The starting design is an antibody Fv modelled against ArsD, a repressor of the bacterial arsenical resistance operon. It sits across a helical patch and the loop leading into it. All structures and outcomes here are computed rather than measured, with each change in binding reflecting how a structure predictor rates that mutant's interface.

Target: MTELTVFDPPQCCSTGVCGPSVDPKLSKLAADLDWVKKQGVSVIRYNLSQQPGAFVENATVKDILQRRGEDALPVFLVDGEVMSQGSYPDRQALAAWVGIKAESADTESAGGCGGNDQSPGSGCC

Starting design: VH: QVQLVQSGAEVKKPGASVKVSCKGSGYTFTKYNYHWVRQAPGQRLEWIGEINPKNGNTKYNQKFKGRVTLTVDISASTAYMELSSLRSEDTAVYYCARSTNSDSDYRPIDIWGQGTLVTVSS VL: DVVMTQSPLSLPVTPGEPASISCRSSQSLQLVKGLNFLNWYLQKPGQSPQLLIYGASNRASGVPDRFSGSGSGTDFTLKISRVEAEDVGVYYCMQDFDSPYTFGQGTKVEIK

Co-folded model of the target and the binder:
Amino acid sequence: MTELTVFDPPQCCSTGVCGPSVDPKLSKLAADLDWVKKQGVSVIRYNLSQQPGAFVENATVKDILQRRGEDALPVFLVDGEVMSQGSYPDRQALAAWVGIKAESADTESAGGCGGNDQSPGSGCC
Amino acid sequence: QVQLVQSGAEVKKPGASVKVSCKGSGYTFTKYNYHWVRQAPGQRLEWIGEINPKNGNTKYNQKFKGRVTLTVDISASTAYMELSSLRSEDTAVYYCARSTNSDSDYRPIDIWGQGTLVTVSS
Amino acid sequence: DVVMTQSPLSLPVTPGEPASISCRSSQSLQLVKGLNFLNWYLQKPGQSPQLLIYGASNRASGVPDRFSGSGSGTDFTLKISRVEAEDVGVYYCMQDFDSPYTFGQGTKVEIK
């Protein structure tokens, strides 16, 4: 129904640990996107180094990349409409874009993110 | 075993329409977009357009705007191209072809049908 | 529309010798460094086109390793390290970066 699409910058992995460090922004985003998905939203992620065809197929994202380069990533779209580019939204922004009620940031402490379990729709570490 | 099989040759008069079919087999039909490409005698290959069977979205070469319609019948695993207001310059071999629309790196056209000769003569 | 220009248009070859085909685009086919949307096809006599190379340099499944592609941006090359009799036909470059997708004129490779 509602579809959130994320076009991620070129990073090393789609399913695993890609190096010795974890970026907290990426861990939080992965948890927030998993939460959005659990609310019944379709969440799709593409990585530039792994799925470049998807970036060219989307005329809006392709144009953004041609104008701003890789600094435009990540790009977030809801049903084809650009919601943000070049920045990482918090859970409240994601919820507003897809029309659901946001939980406070403190709810993530009870559920935990960053374990060895993989959330649906999570990207690279 | 993956193949695209097209309908037979057609002879048409100027002003008529033609509808060419393209049946896919040996793979999941909805995982691919379907392209149409033509080759007039002695000319280069010319892309006409593509259709995504999952959502019906199309892209057309503006050269054919208003004269070409791409459709699919998922239950029959068949793509169609209809070209109207035919002219002698439309005499060509028409190919269907596929490109993946699933999660993969590049999405090139990889498999082509055998081609369908459409002859337009007065 | 992106114009694709091939050179040469006719390439008579002796079996066992190398061959090289050039393709130039009127606009860059590069999305970002290392990602170029240029494909090569072979149309053997009486057949439909078959994919040889995609993404400028990636060999399609089942394509012999004597075929290789290189280049970036606007300049691309297909090389055949040792031409075989079965390699005769017309070679096309094709861009799938900007709609409408466009092909080069073709390079006819034939045994001399």

Binder residues carry H: for the heavy chain or L: for the light chain and are numbered sequentially along each; target residues have no prefix.

CDR-L1 supplies much of the nonpolar contact. L:L31 lies against V56 and L65, L:V32 against L48 and E70, L:L35 against L48 and P52, and L:F37 over P52, G53 and V56. In CDR-L3, L:F97 meets V56, K62 and Q66, while L:D98 forms a salt bridge with K62. CDR-H3 follows the target from Q51 to A54. From CDR-H2, H:K59 pairs with E57, which also has the like-charged H:E50 nearby.

## L:F37->E

The mutant carries L:F37->E, and its predicted target binding is greatly diminished. The phenylalanine covers P52, G53 and V56, whereas with glutamate the binder cannot be placed reliably. A likely reason is that a carboxylate is costly to bury on a nonpolar surface that offers no compensating charge. The starting design remains the template, the best design so far, on which the next swap is made.

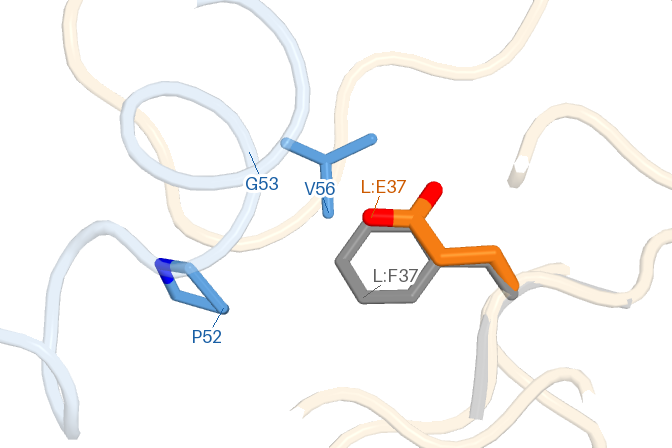
L:F37->E laid onto the template's pose near P52, G53 and V56, with the old side chain gray, the new one orange and target residues blue. These views use one predicted model apiece and draw its polar contacts as dashes; some don't hold up in repeat predictions, and the text doesn't count them.

## L:L35->I

Carrying L:L35->I, the binder is predicted to hold the target more strongly than the template does. Isoleucine touches the same L48 and P52 as leucine, while H:D103 loses its hydrogen bond and packing with Q51. These contacts do not explain the gain, though branching nearer the backbone may suit this nonpolar spot. The mutant becomes the template.

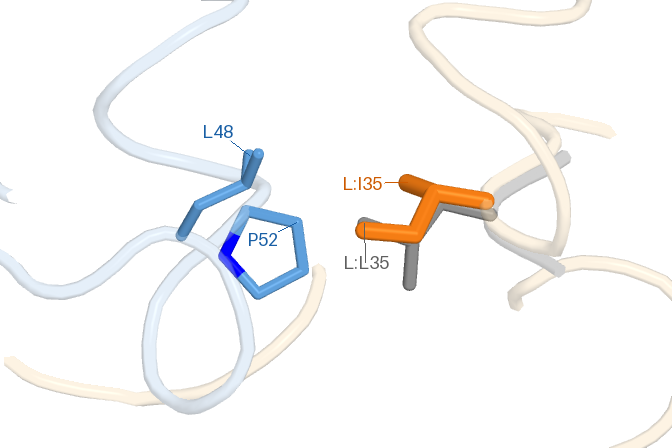
L:L35->I beside target residues L48 and P52.

## H:Y106->F

Following H:Y106->F, the modelled complex is about equally stable. Either ring rests on P52 from CDR-H3, as aromatic faces often do on proline, which suggests that the hydroxyl adds little. The template keeps tyrosine.

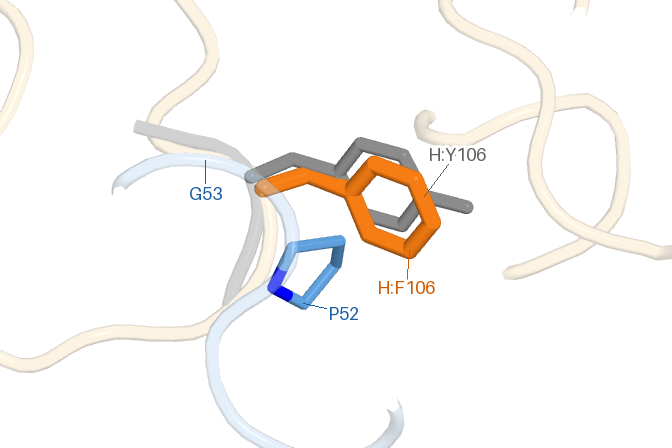
H:Y106->F with target residues P52 and G53.

## H:Y106->D and L:L31->M

The prediction places H:Y106->D with L:L31->M far below the template. Before the swaps, H:Y106 lies on P52 and L:L31 contacts V56, K62 and L65; afterwards, no dependable arrangement emerges. Trading a ring for a small charged group is a plausible cause, but the more flexible methionine could also contribute. Neither swap is kept.

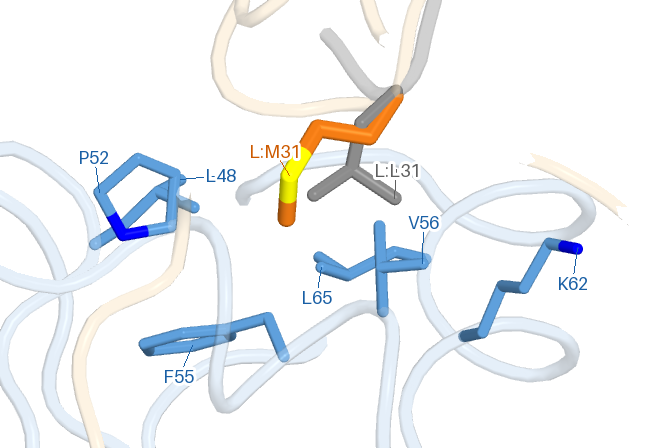
L:L31->M laid onto the template's pose, among L48, P52, F55, V56, K62 and L65.

## H:D103->N

In mutant H:D103->N, computed binding is roughly preserved. This CDR-H3 aspartate only grazes Y46 in the template, and the similarly sized, neutral asparagine does the same. The charge seems to matter little at this edge of the interface, and aspartate stays.

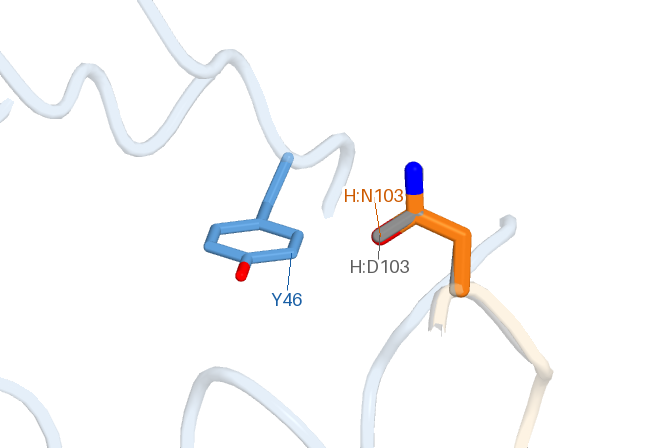
H:D103->N next to target residue Y46.

## L:I35->Y

With L:I35->Y, the binder forms a predicted interaction that about matches the template's. Tyrosine keeps L48 and P52 and also reaches S49. Nearby, L:V32 gives up L48 and picks up L65 and G69. The position appears to have room for a ring, but the rearranged contacts bring no clear benefit, so isoleucine is retained.

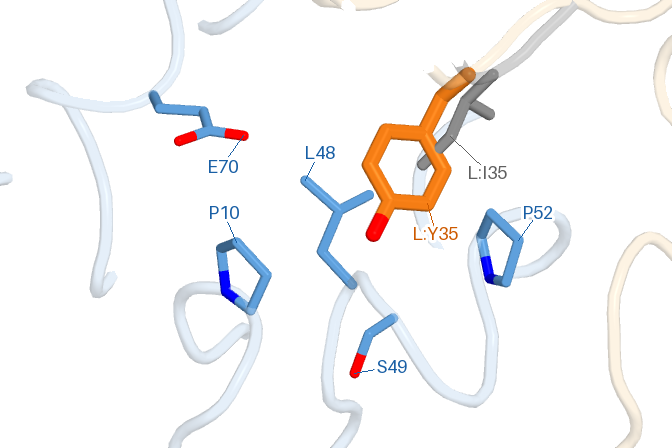
L:I35->Y with target residues P10, L48, S49, P52 and E70.

## H:D105->S and L:K33->P

After H:D105->S and L:K33->P, the complex is predicted to be more stable. H:S105 keeps the aspartate's backbone hydrogen bond to G53. In CDR-L1, L:P33 brushes E70, where lysine had no lasting contact, and elsewhere H:E50 no longer sits close to E57.

Serine may be easier to accommodate than a charged group, and proline may stiffen its loop, but this mutant cannot separate their effects. Both swaps enter the template.

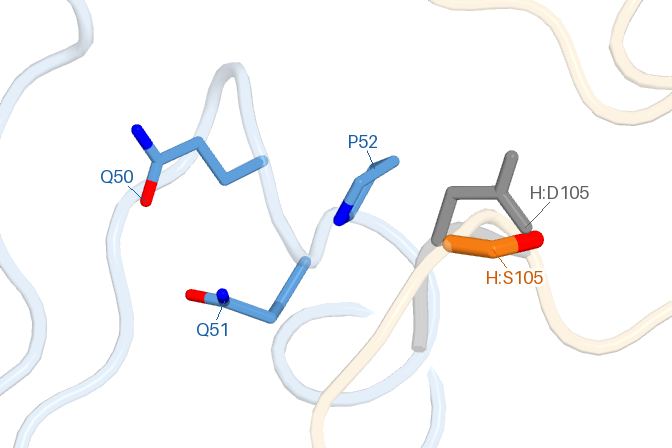
H:D105->S alongside target residues Q50, Q51 and P52.

## L:F37->Y

Modelling ranks L:F37->Y far below the template. Phenylalanine sits on P52, G53 and V56, but the tyrosine mutant has no trustworthy pose. As with glutamate, the swap probably brings a polar group onto a closely fitted nonpolar patch. A hydroxyl that makes little difference at H:Y106 can thus matter greatly elsewhere. Phenylalanine stays.

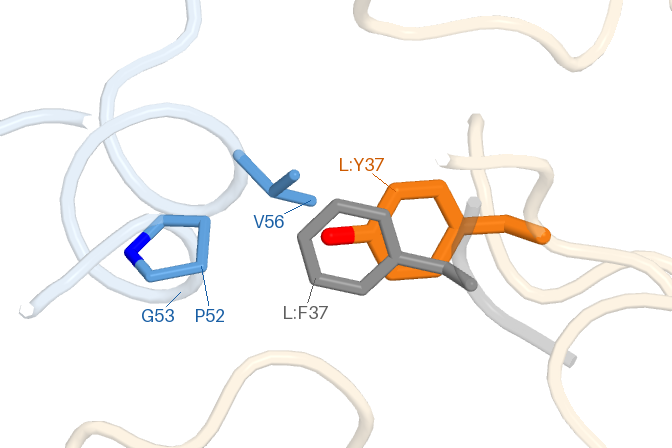
L:F37->Y with target residues P52, G53 and V56.

## H:S104->G

The mutant carries H:S104->G, and predicted binding is enhanced. Serine only skims Q50 and Q51, whereas glycine makes backbone-to-backbone hydrogen bonds with G53 and A54. The first turn of a helix has unpaired backbone NH groups, and glycine's small size and conformational freedom may let CDR-H3 reach them.

The surroundings shift too. H:R107 leaves G53 and A54, and L:L31 leaves V56. The salt bridge from H:K59 to E57 returns, along with the close approach of H:E50 to E57. This mutant becomes the template.

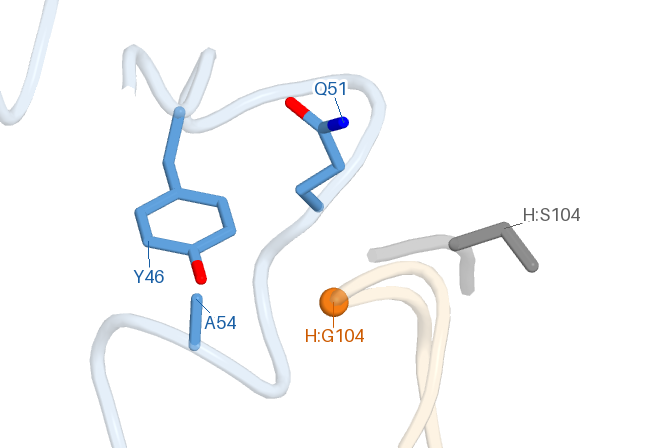
H:S104->G near Y46, Q51 and A54, with the previous binder laid onto the new pose.

## H:R107->K

Carrying H:R107->K, the binder is expected to interact far more weakly than the template. This CDR-H3 arginine both lies against E57 and forms a salt bridge with it; lysine keeps only the bridge. H:K59 also loses its pairing with E57, and H:G104 its bond to G53, although H:E50 is no longer near E57. Positive charge alone seems insufficient, perhaps because arginine's broad, flat end helps organize the neighboring contacts. Arginine is kept.

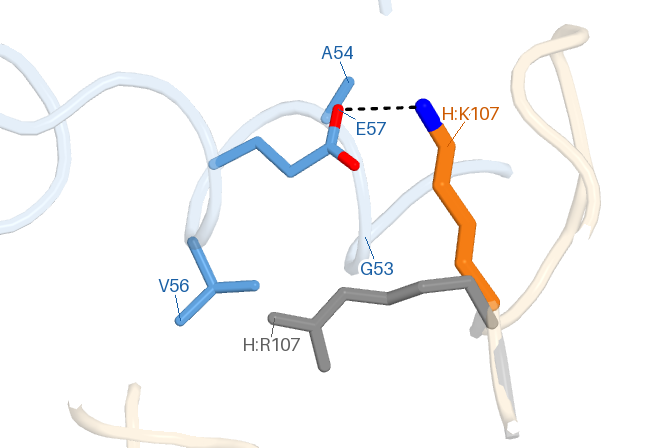
H:R107->K with target residues G53, A54, V56 and E57.

## H:S105->D

Following H:S105->D, the computed complex is less stable. The residue's own backbone bond to G53 survives, but H:G104 loses its bonds to G53 and A54, H:R107 settles back onto those residues, and H:K59 parts from E57. Because L:P33 remains, this reversal isolates a preference for serine in the present template, possibly because aspartate hinders the loop's close approach. Serine stays.

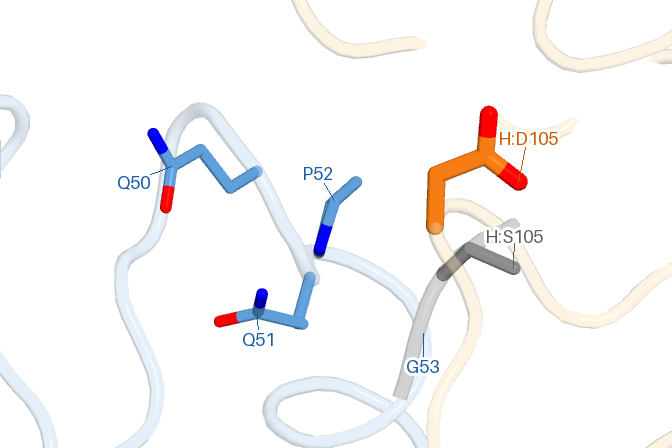
H:S105->D beside target residues Q50, Q51, P52 and G53.

## H:K59->E

The calculation puts H:K59->E below the template. The CDR-H2 lysine pairs with E57, while glutamate finds no steady partner. Again H:G104 loses its backbone bonds and H:R107 moves onto G53 and A54. With H:E50 already near E57, another acid probably replaces attraction with repulsion. The template keeps lysine.

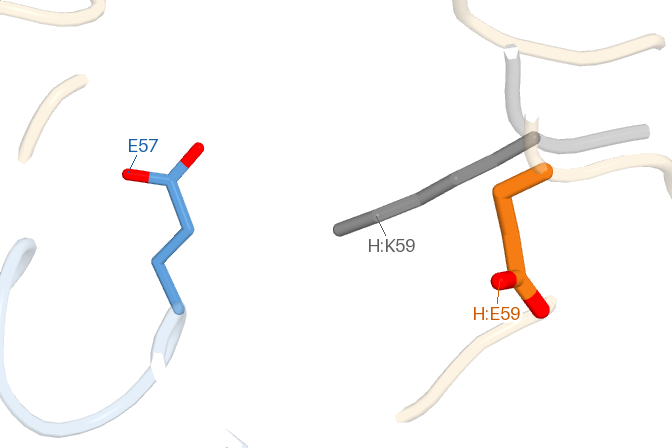
H:K59->E and target residue E57.

## H:G104->M and L:F37->L

In the mutant combining H:G104->M and L:F37->L, predicted binding is sharply diminished. The template bonds to G53 and A54 through H:G104 and covers P52 and V56 with L:F37, but the mutant cannot be docked with confidence. Methionine may crowd the backbone approach, and leucine may cover less than the ring does. The loss cannot be assigned to either alone, and both are dropped.

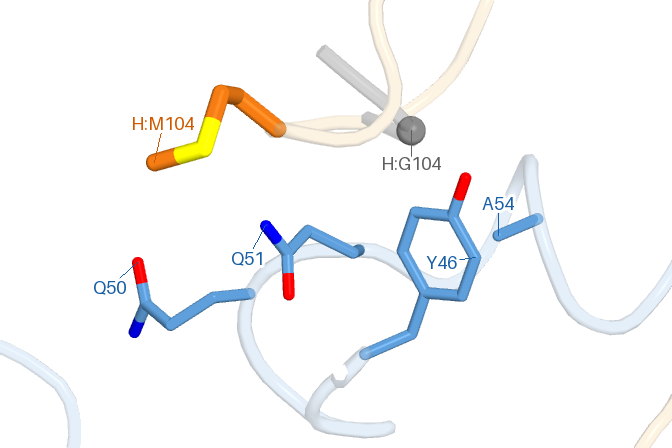
H:G104->M laid onto the template's pose near Y46, Q50, Q51 and A54.

## H:R107->A and L:L31->H

With H:R107->A and L:L31->H, the modelled interaction is far weaker than the template's. Beforehand, arginine engages E57 and leucine touches L65; the mutant's placement is too uncertain to read contacts from. Alanine cannot form a salt bridge, and histidine brings polarity to a nonpolar contact, so either or both could be responsible. Neither is carried forward.

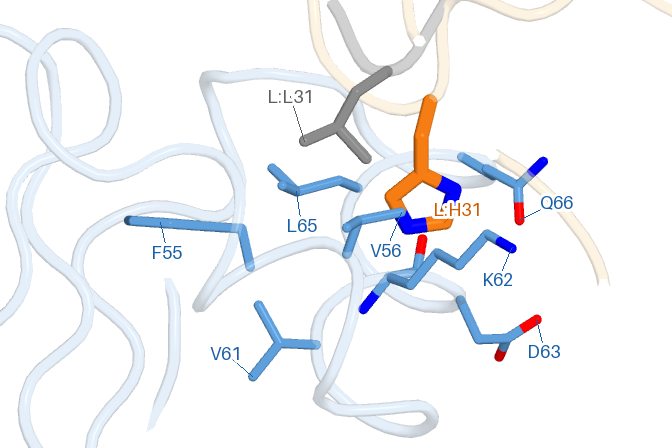
L:L31->H laid onto the template's pose, with target residues including V56, K62, L65 and Q66.

## The resulting design

The best design of the series carries L:K33->P, L:L35->I, H:S104->G and H:D105->S. Its predicted binding is far better than the starting design's, and its interface is modelled with confidence.

Final design: VH: QVQLVQSGAEVKKPGASVKVSCKGSGYTFTKYNYHWVRQAPGQRLEWIGEINPKNGNTKYNQKFKGRVTLTVDISASTAYMELSSLRSEDTAVYYCARSTNSDGSYRPIDIWGQGTLVTVSS VL: DVVMTQSPLSLPVTPGEPASISCRSSQSLQLVPGINFLNWYLQKPGQSPQLLIYGASNRASGVPDRFSGSGSGTDFTLKISRVEAEDVGVYYCMQDFDSPYTFGQGTKVEIK

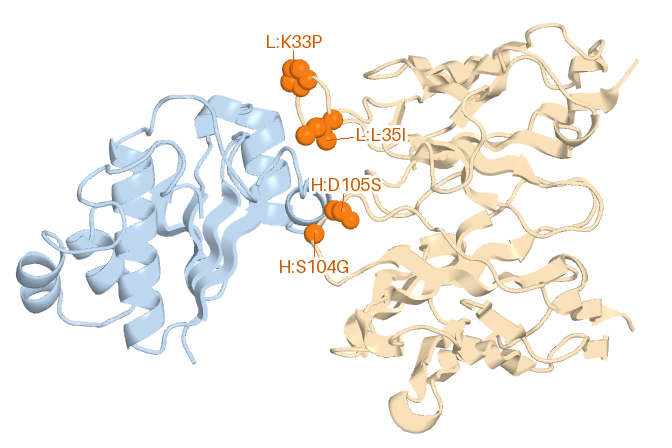
The whole final complex, with the target pale blue, the binder pale orange and side chains that differ from the start as orange spheres.

On the light chain, the predictions favor nonpolar cover for L48, P52, V56 and L65. That means phenylalanine at L:37 and isoleucine at L:35, where tyrosine does about as well. L:L31 and L:P33 belong to the preferred design but are never varied alone. L:V32, L:F97 and the salt bridge from L:D98 to K62 appear in both the starting and final interfaces, though their importance is untested.

On the heavy chain, they favor glycine at H:104 and serine at H:105 for backbone bonding to the start of the target helix, an aromatic ring at H:106 against P52, and arginine at H:107 with lysine at H:59 around E57. H:103 accepts aspartate or asparagine. The swaps to avoid, by these predictions, are those that put a polar or charged group at L:37, an acid at H:59 or H:105, or even the similarly charged lysine in place of H:R107.